# Side-chain changes in a nanobody against Importin-4

The starting design is a 116-residue nanobody directed at Importin-4 from Clupeocephala, possibly a single domain of that protein.

Target sequence: MTEELELILSQLTQPDNAVIQQATVQLKQAFKDPAIIPALCAVMSGSQNPQIRQSAAVMLRLRVKKHWKKINPNDRESLKTVVLQAFMQETEHTVQHSLSQLCAMMVKHETPDRWPDLLQLLNQATKSSNPHDRQVGLCC

Starting design: QVQLQESGGGLVQAGGSLRLSCAASGNIDAIMRSGWYRQAPGKEREFVAGIVYDRIDYADSVKGRFTISRDNAKNTVYLQMNSLKPEDTAVYYCAAYDLADIELYWGQGTQVTVSS

Structure prediction before any mutation:
């Protein structure tokens, strides 16, 4: 799923309309499988292409916005872990912004007491000498 | 659902300039993955320029003459066309890929005619 998803997402960046349409059909089929959530998480944190990492973050945000309660509870917990790890390691500004939007959307569904790792990360990030870490704290 | 509206086409003499606009409505991310295509009479629709977040691509035939840009506040993508040639005559279409709908959307097109 993950390797196939990365290929599909890379095909959507191509200028050839036939390639885009074929990738679109495949992506729609992939979204019917609940394994899409962990696959998007793996792409968001692991792809070498920042455009693909950003696309995964956007798609996860849209899934969270519309379908949070339909996401498997274990996948919701994994998403909380992965988004924080991805946010801390991410160096591309456009990806950082998309990750912050995903995090903010998840906060609308979770009260702070249900996401203690976020609170701990925000406290540590606001005290860090690393400018990237402080930016993470301010965006959340 | 995304709706795209092109504007800025018209008749211009060779060597002239035009600026096309494509205003998107519906999805807030619609213009992040967008581009311009064109179709001359009797020919297939061809890629002109695309913008995918920070990456910009051009067809070889327009490099150095055309510039794609995006205004996120207006949800609008632009095509600045300089040094126009008669072979640039075509209907120009805006396209945008919406990740929420997992769909490619097209505008209705705007005619560009370059007279010699």
């Amino acid at each position: 799923m993950t390797e196939e998803l990365e290929l599909i997402l890379s095909q959507l960046t191509q200028p050839d309309n036939a390639v885009i349409q074929q990738a679109t059909v495949q992506l729609k089929q992939a979204f019917k499988d609940p394994a899409i959530i962990p696959a998007l998480c793996a792409v968001m944190s692991g792809s070498q292409n920042p455009q693909i990492r950003q696309s995964a973050a956007v798609m996860l945000r849209l899934r969270v916005k519309k379908h949070w309660k339909k996401i498997n509870p274990n996948d919701r917990e994994s998403l909380k872990t992965v988004v924080l790890q991805a946010f801390m390691q991410e160096t591309e500004h456009t990806v950082q912004h998309s990750l912050s939007q995903l995090c903010a959307m998840m906060v609308k569904h979770e009260t702070p007491d249900r996401w203690p790792d976020l609170l701990q990360l925000l406290n540590q990030a606001t005290k860090s000498s690393n400018p990237h870490d402080r930016q993470v704290g301010l965006c959340c | 659902q995304v709706q795209l509206q092109e504007s800025g086409g018209g008749l211009v003499q060779a060597g002239g300039s035009l600026r096309l606009s494509c205003a998107a409505s519906g999805n807030i991310d619609a213009i992040m993955r967008s581009g311009w295509y064109r179709q001359a009479p009797g020919k297939e629709r061809e890629f002109v320029a695309g913008i995918v977040y920070d990456r910009i691509d051009y067809a070889d035939s327009v490099k150095g003459r055309f510039t794609i840009s995006r205004d996120n506040a207006k949800n609008t993508v632009y095509l600045q066309m300089n040094s126009l040639k008669p072979e640039d005559t075509a209907v120009y279409y805006c396209a945008a890929y919406d990740l929420a709908d997992i769909e490619l959307y097209w505008g209705q097109g705007t005619q560009v005619t370059v007279s010699s």

All structures and outcomes here are computed; none has been measured. Numbering runs sequentially along each chain, without an antibody scheme.

The nanobody's CDR3 lies across the target's helices. Y97 touches target L12, I20 and T24, hydrogen bonding to the last. L99 rests against target S55, V58 and M59, A100 against L62, and I102 against L27, K28 and F31, while E103 forms a salt bridge with target K28.

In CDR1, D29 pairs with target R61, and R33 hydrogen bonds to target S55. CDR2 reaches target T13, Q51 and Q54, and framework residues Y37, F47 and W106 meet target P15 and N17. This design is the first running best.

## Y to F at position 97, A to L at position 100

With these two CDR3 changes, the design scores below the start. F97 lacks the hydroxyl that bonds to target T24 and also loses I20. The larger L100 keeps target L62 and reaches K66. Elsewhere, CDR2 gains contacts while binder R33 and W106 lose theirs. Neither change can be blamed individually yet.

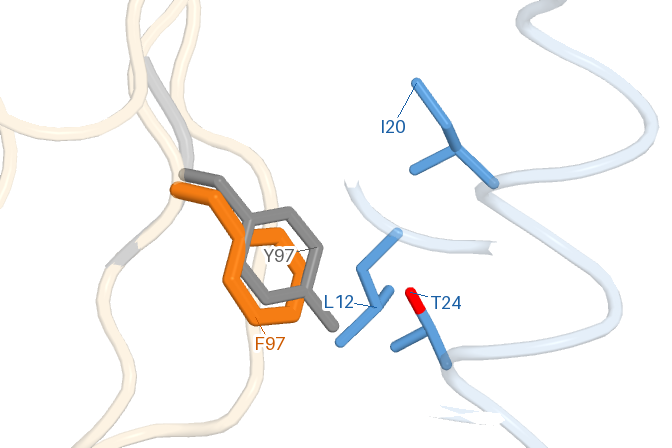
Y to F at position 97 near target L12, I20 and T24, with the old side chain gray, the new one orange and target residues blue. These views use one predicted model apiece and draw its polar contacts as dashes; the text goes by what most predictions agree on, which may be fewer bonds.

## Y to F at position 97

Made alone, this change also underperforms the start in silico. The ring still meets target L12 and T24, but the hydrogen bond and I20 contact disappear, and binder W106 leaves target N17. Tyrosine probably suits this spot because threonine offers both a methyl group to pack against and a hydroxyl to bond with.

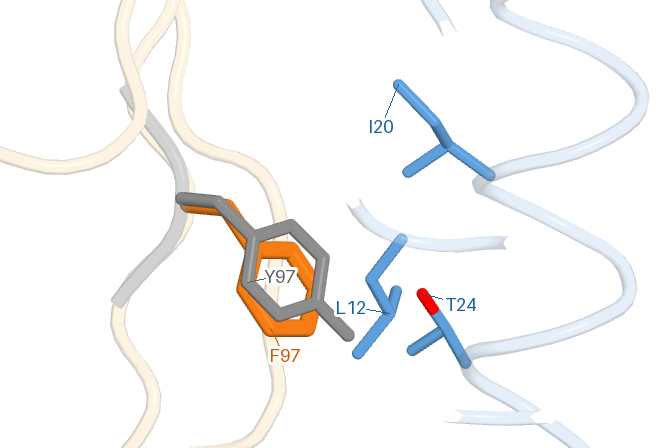
Y to F at position 97, with target L12, I20 and T24.

## I to L at position 102

Predicted affinity falls with this CDR3 change. Leucine touches the same target residues as isoleucine, L27, K28 and F31, so the contacts do not explain the loss. The position of the side chain's branch may matter.

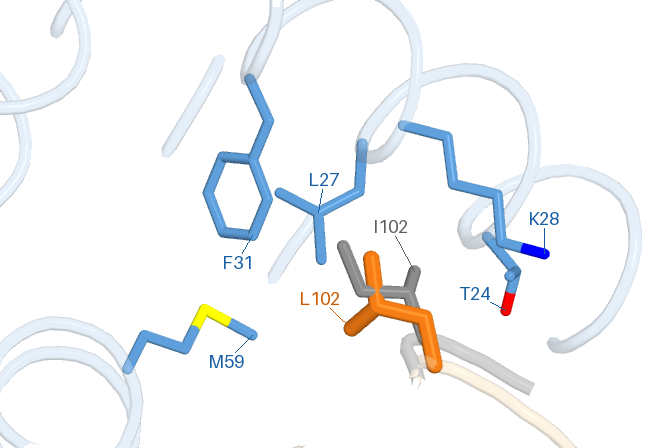
I to L at position 102, with target T24, L27, K28, F31 and M59.

## R to L at position 55, I to V at position 102

This design, changed in CDR2 and CDR3, is expected to be a far weaker binder than the start. No reliable binding arrangement emerges. Leucine cannot make arginine's hydrogen bonds to target T13, and valine offers less surface to target L27 and F31, but their effects cannot be separated.

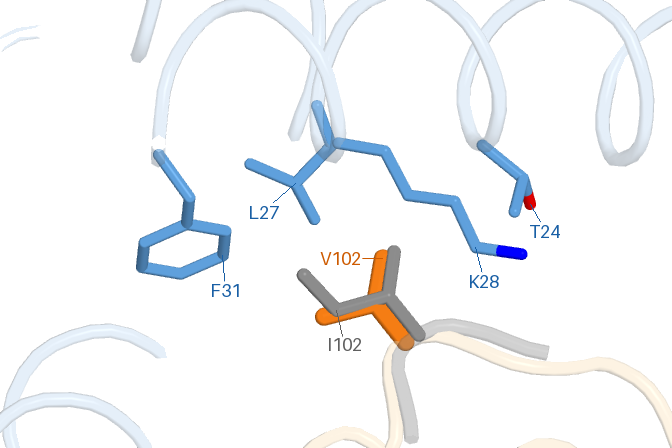
I to V at position 102, with target T24, L27, K28 and F31.

## R to T at position 55, E to Q at position 103

This pair outperforms the start in silico. T55 gives up arginine's hydrogen bonds to target T13 and forms one with Q51. Q103 replaces the salt bridge to target K28 with a neutral hydrogen bond. Exposed charges often contribute little because water competes for them, though which change helps is unresolved. Both are carried into the new running best.

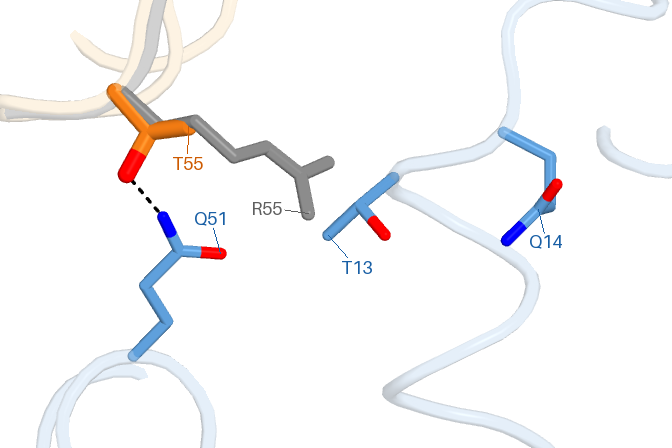
R to T at position 55, with target T13, Q14 and Q51.

## T to A at position 55

Predicted affinity holds about level. Alanine cannot hold threonine's hydrogen bond to target Q51 and only grazes that residue, suggesting the bond adds little. The running best keeps T55.

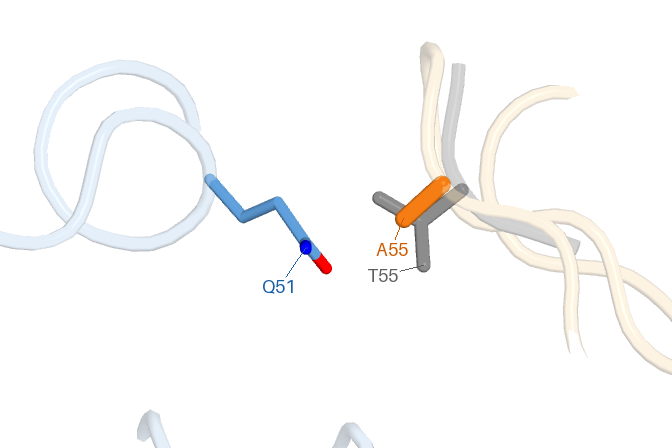
T to A at position 55, with target Q51.

## Y to F at position 97, L to H at position 99

The design scores about the same as the running best. F97 again loses target I20 and the bond to T24. H99 stays against target V58 and M59 and hydrogen bonds to S55, while CDR1 gains contacts at target L12 and T13. These gains may offset the cost of phenylalanine seen earlier. Neither change is kept.

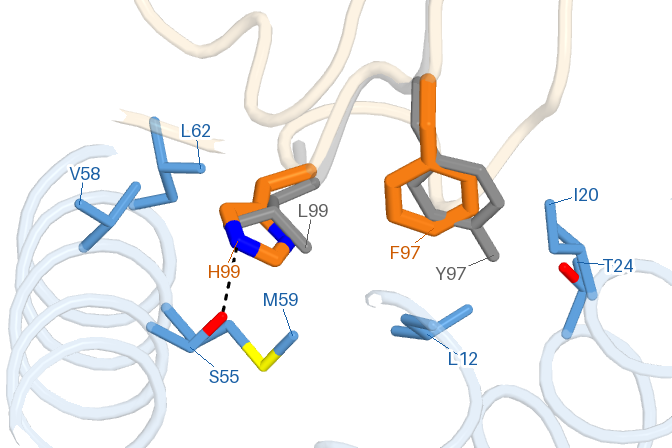
L to H at position 99 and Y to F at position 97, with target L12, I20, T24, S55, V58, M59 and L62.

## L to D at position 104

Predicted affinity falls sharply with this CDR3 change. Leucine only brushes target N17, I20 and Q21, yet with aspartate the complex cannot be modelled with confidence. A charge beside I20 may be costly, or leucine may support the loop's shape.

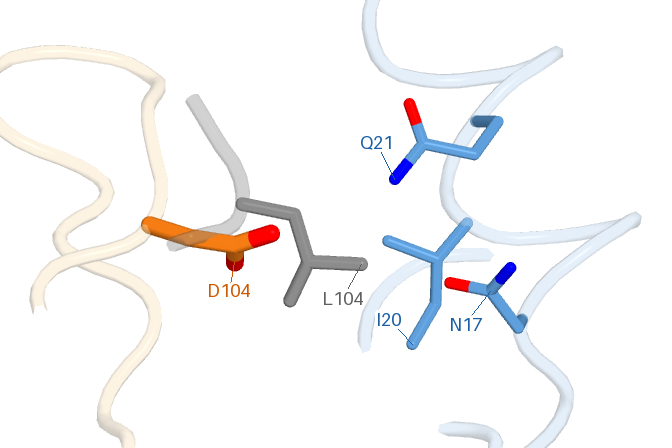
L to D at position 104, with target N17, I20 and Q21.

## Y to H at position 53, L to Q at position 99

This pair is far inferior to the running best by the score. The binder has no dependable placement. Y53, in CDR2, had rested against target Q54, and L99 had covered target V58 and M59. Glutamine may suit that oily surface poorly, but histidine at 53 could also be responsible.

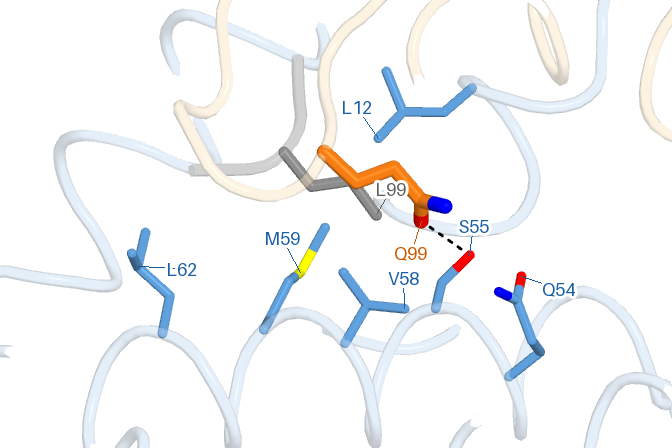
L to Q at position 99, with target L12, Q54, S55, V58, M59 and L62.

## L to W at position 104

Tryptophan here scores far below the running best. Leucine's light contact with target N17, I20 and Q21 again gives way to an uncertain complex. Since both a small charged residue and a large aromatic one fare badly, the position probably needs leucine's size as well as its nonpolar character.

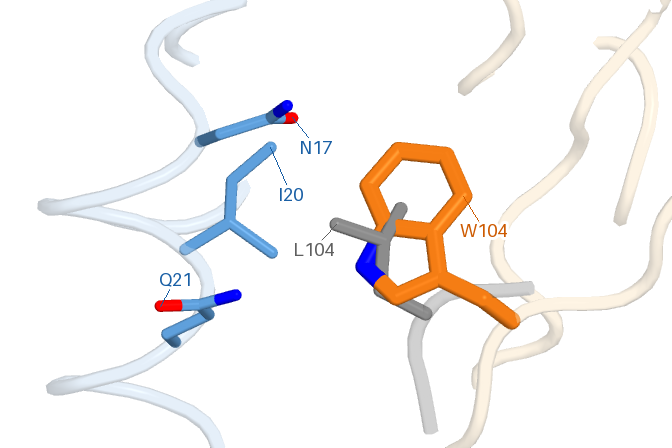
L to W at position 104, with target N17, I20 and Q21.

## T to Q at position 55, Q to W at position 103

These changes are expected to make a weaker binder than the running best. Q55 retains a hydrogen bond to target Q51 and adds packing there. W103 drops the bond to target K28 and leans on T24. Its bulk may disturb CDR3, but neither change is isolated.

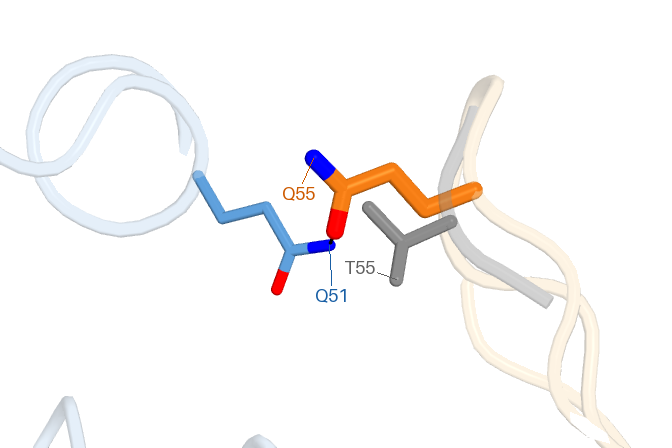
T to Q at position 55, with target Q51.

## V to I at position 52

Predicted affinity rises with this CDR2 change. In the running best, valine only skims target T13 and Q51, whereas isoleucine settles against T13. Its extra carbon probably fills a small gap while preserving valine's branching near the backbone. I52 joins the running best.

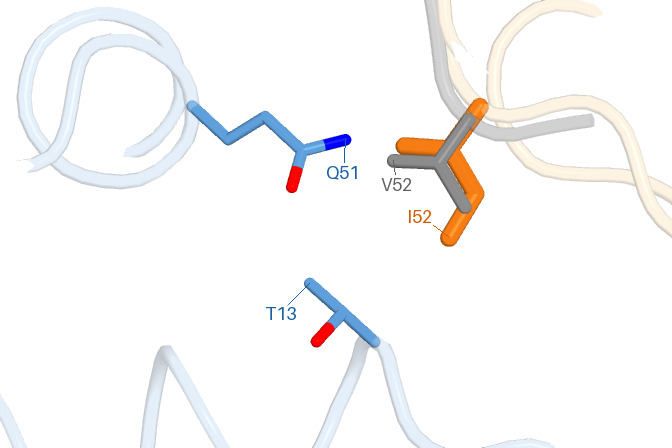
V to I at position 52, with target T13 and Q51.

## R to L at position 33

With this CDR1 change, the design scores above the running best. Arginine's hydrogen bond to target S55 is lost, as is binder Y37's bond to the target P15 backbone, and leucine itself makes only faint contact with target L12. However, binder A30 now meets target L62, M32 meets L12, and I52 meets Q51. Removing a long, charged side chain may let its neighbors sit closer. L33 is carried forward.

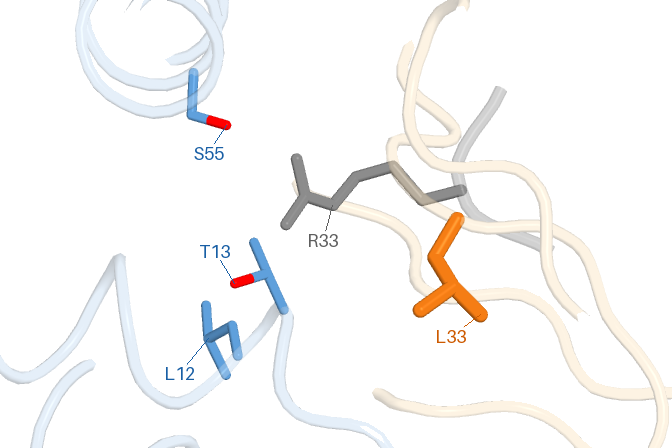
R to L at position 33, with target L12, T13 and S55.

## Q to K at position 103

The design performs about equally with the running best in silico. Glutamine's hydrogen bond to target K28 vanishes, and lysine finds no lasting partner. That bond therefore seems dispensable, even when a like charge replaces it. Q103 stays.

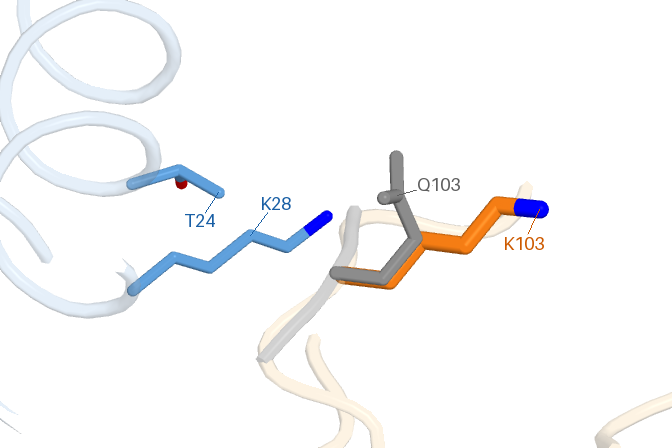
Q to K at position 103, with target T24 and K28.

## A to M at position 30, M to T at position 32

This CDR1 pair is inferior to the running best by the score. M30 touches target V58 instead of L62, and the shorter T32 loses methionine's contact with target L12. CDR2 also shifts, gaining contacts at target T13 and P15 and losing others at Q51 and Q54. Poorer cover of the two target leucines is a plausible cause, though either change could dominate.

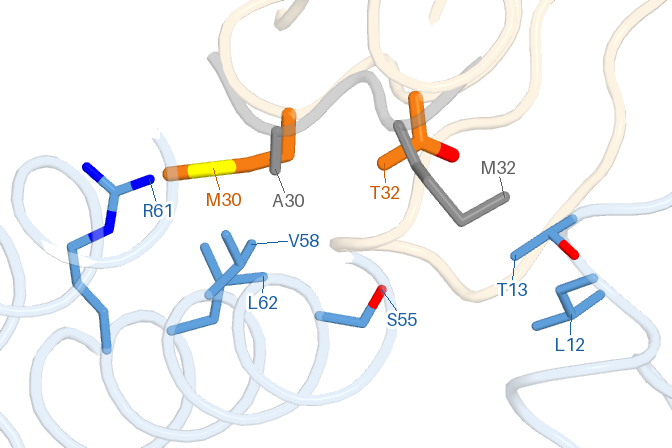
A to M at position 30 and M to T at position 32, with target L12, T13, S55, V58, R61 and L62.

## L to I at position 99, A to V at position 100

Predicted affinity falls steeply from the running best. I99 keeps target V58 and M59 but loses S55. V100 still touches target L62, while binder A30 no longer does. These modest shifts hardly explain so large a drop. Two adjacent residues branched near the backbone may strain CDR3. Neither is kept.

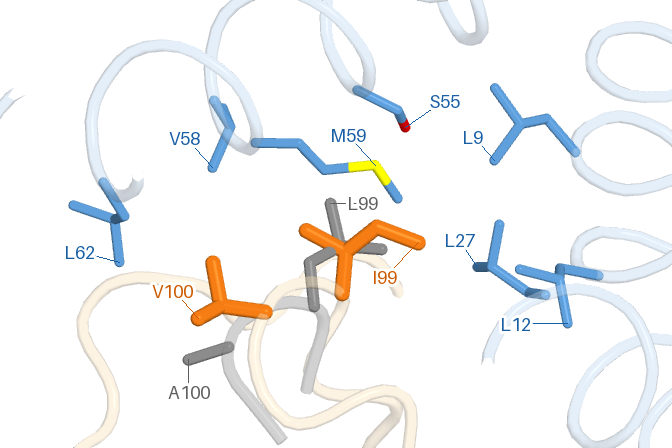
L to I at position 99 and A to V at position 100, with target L9, L12, L27, S55, V58, M59 and L62.

## The resulting design

The best design overall carries R to L at position 33, V to I at position 52, R to T at position 55 and E to Q at position 103. It scores far above the start, and its interface is predicted with confidence.

Final design: QVQLQESGGGLVQAGGSLRLSCAASGNIDAIMLSGWYRQAPGKEREFVAGIIYDTIDYADSVKGRFTISRDNAKNTVYLQMNSLKPEDTAVYYCAAYDLADIQLYWGQGTQVTVSS

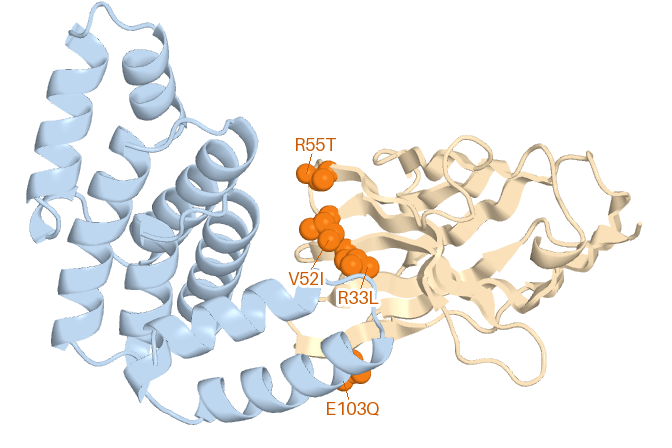
The whole final complex, with the target pale blue, the binder pale orange and side chains that differ from the start as orange spheres.

## What this target wants from a binder

The predictions favor a closely fitted, largely nonpolar CDR3. That means tyrosine at 97 bonding to target T24, leucine at 99 over V58 and M59, a small alanine at 100 against L62, and isoleucine at 102 against L27 and F31. Leucine at 104 appears important despite its slight contact. Histidine at 99 may be tolerated, although it appears only alongside another change.

Around this core, the predictions favor leucine over arginine at 33 and isoleucine over valine at 52. Binder A30 and M32 cover target L62 and L12, Y53 lies along target Q51 and Q54 and bonds to S55, and the framework meets target P15 and N17. Positions 55 and 103 need no particular hydrogen bond: threonine or alanine serves at 55, and glutamine or lysine at 103.

The predictions disfavor aspartate or tryptophan at 104, leucine at 102, and phenylalanine at 97 on its own. Larger residues at 100, valine at 102, glutamine or isoleucine at 99, and tryptophan at 103 also call for caution, though each underperforms only as part of a pair.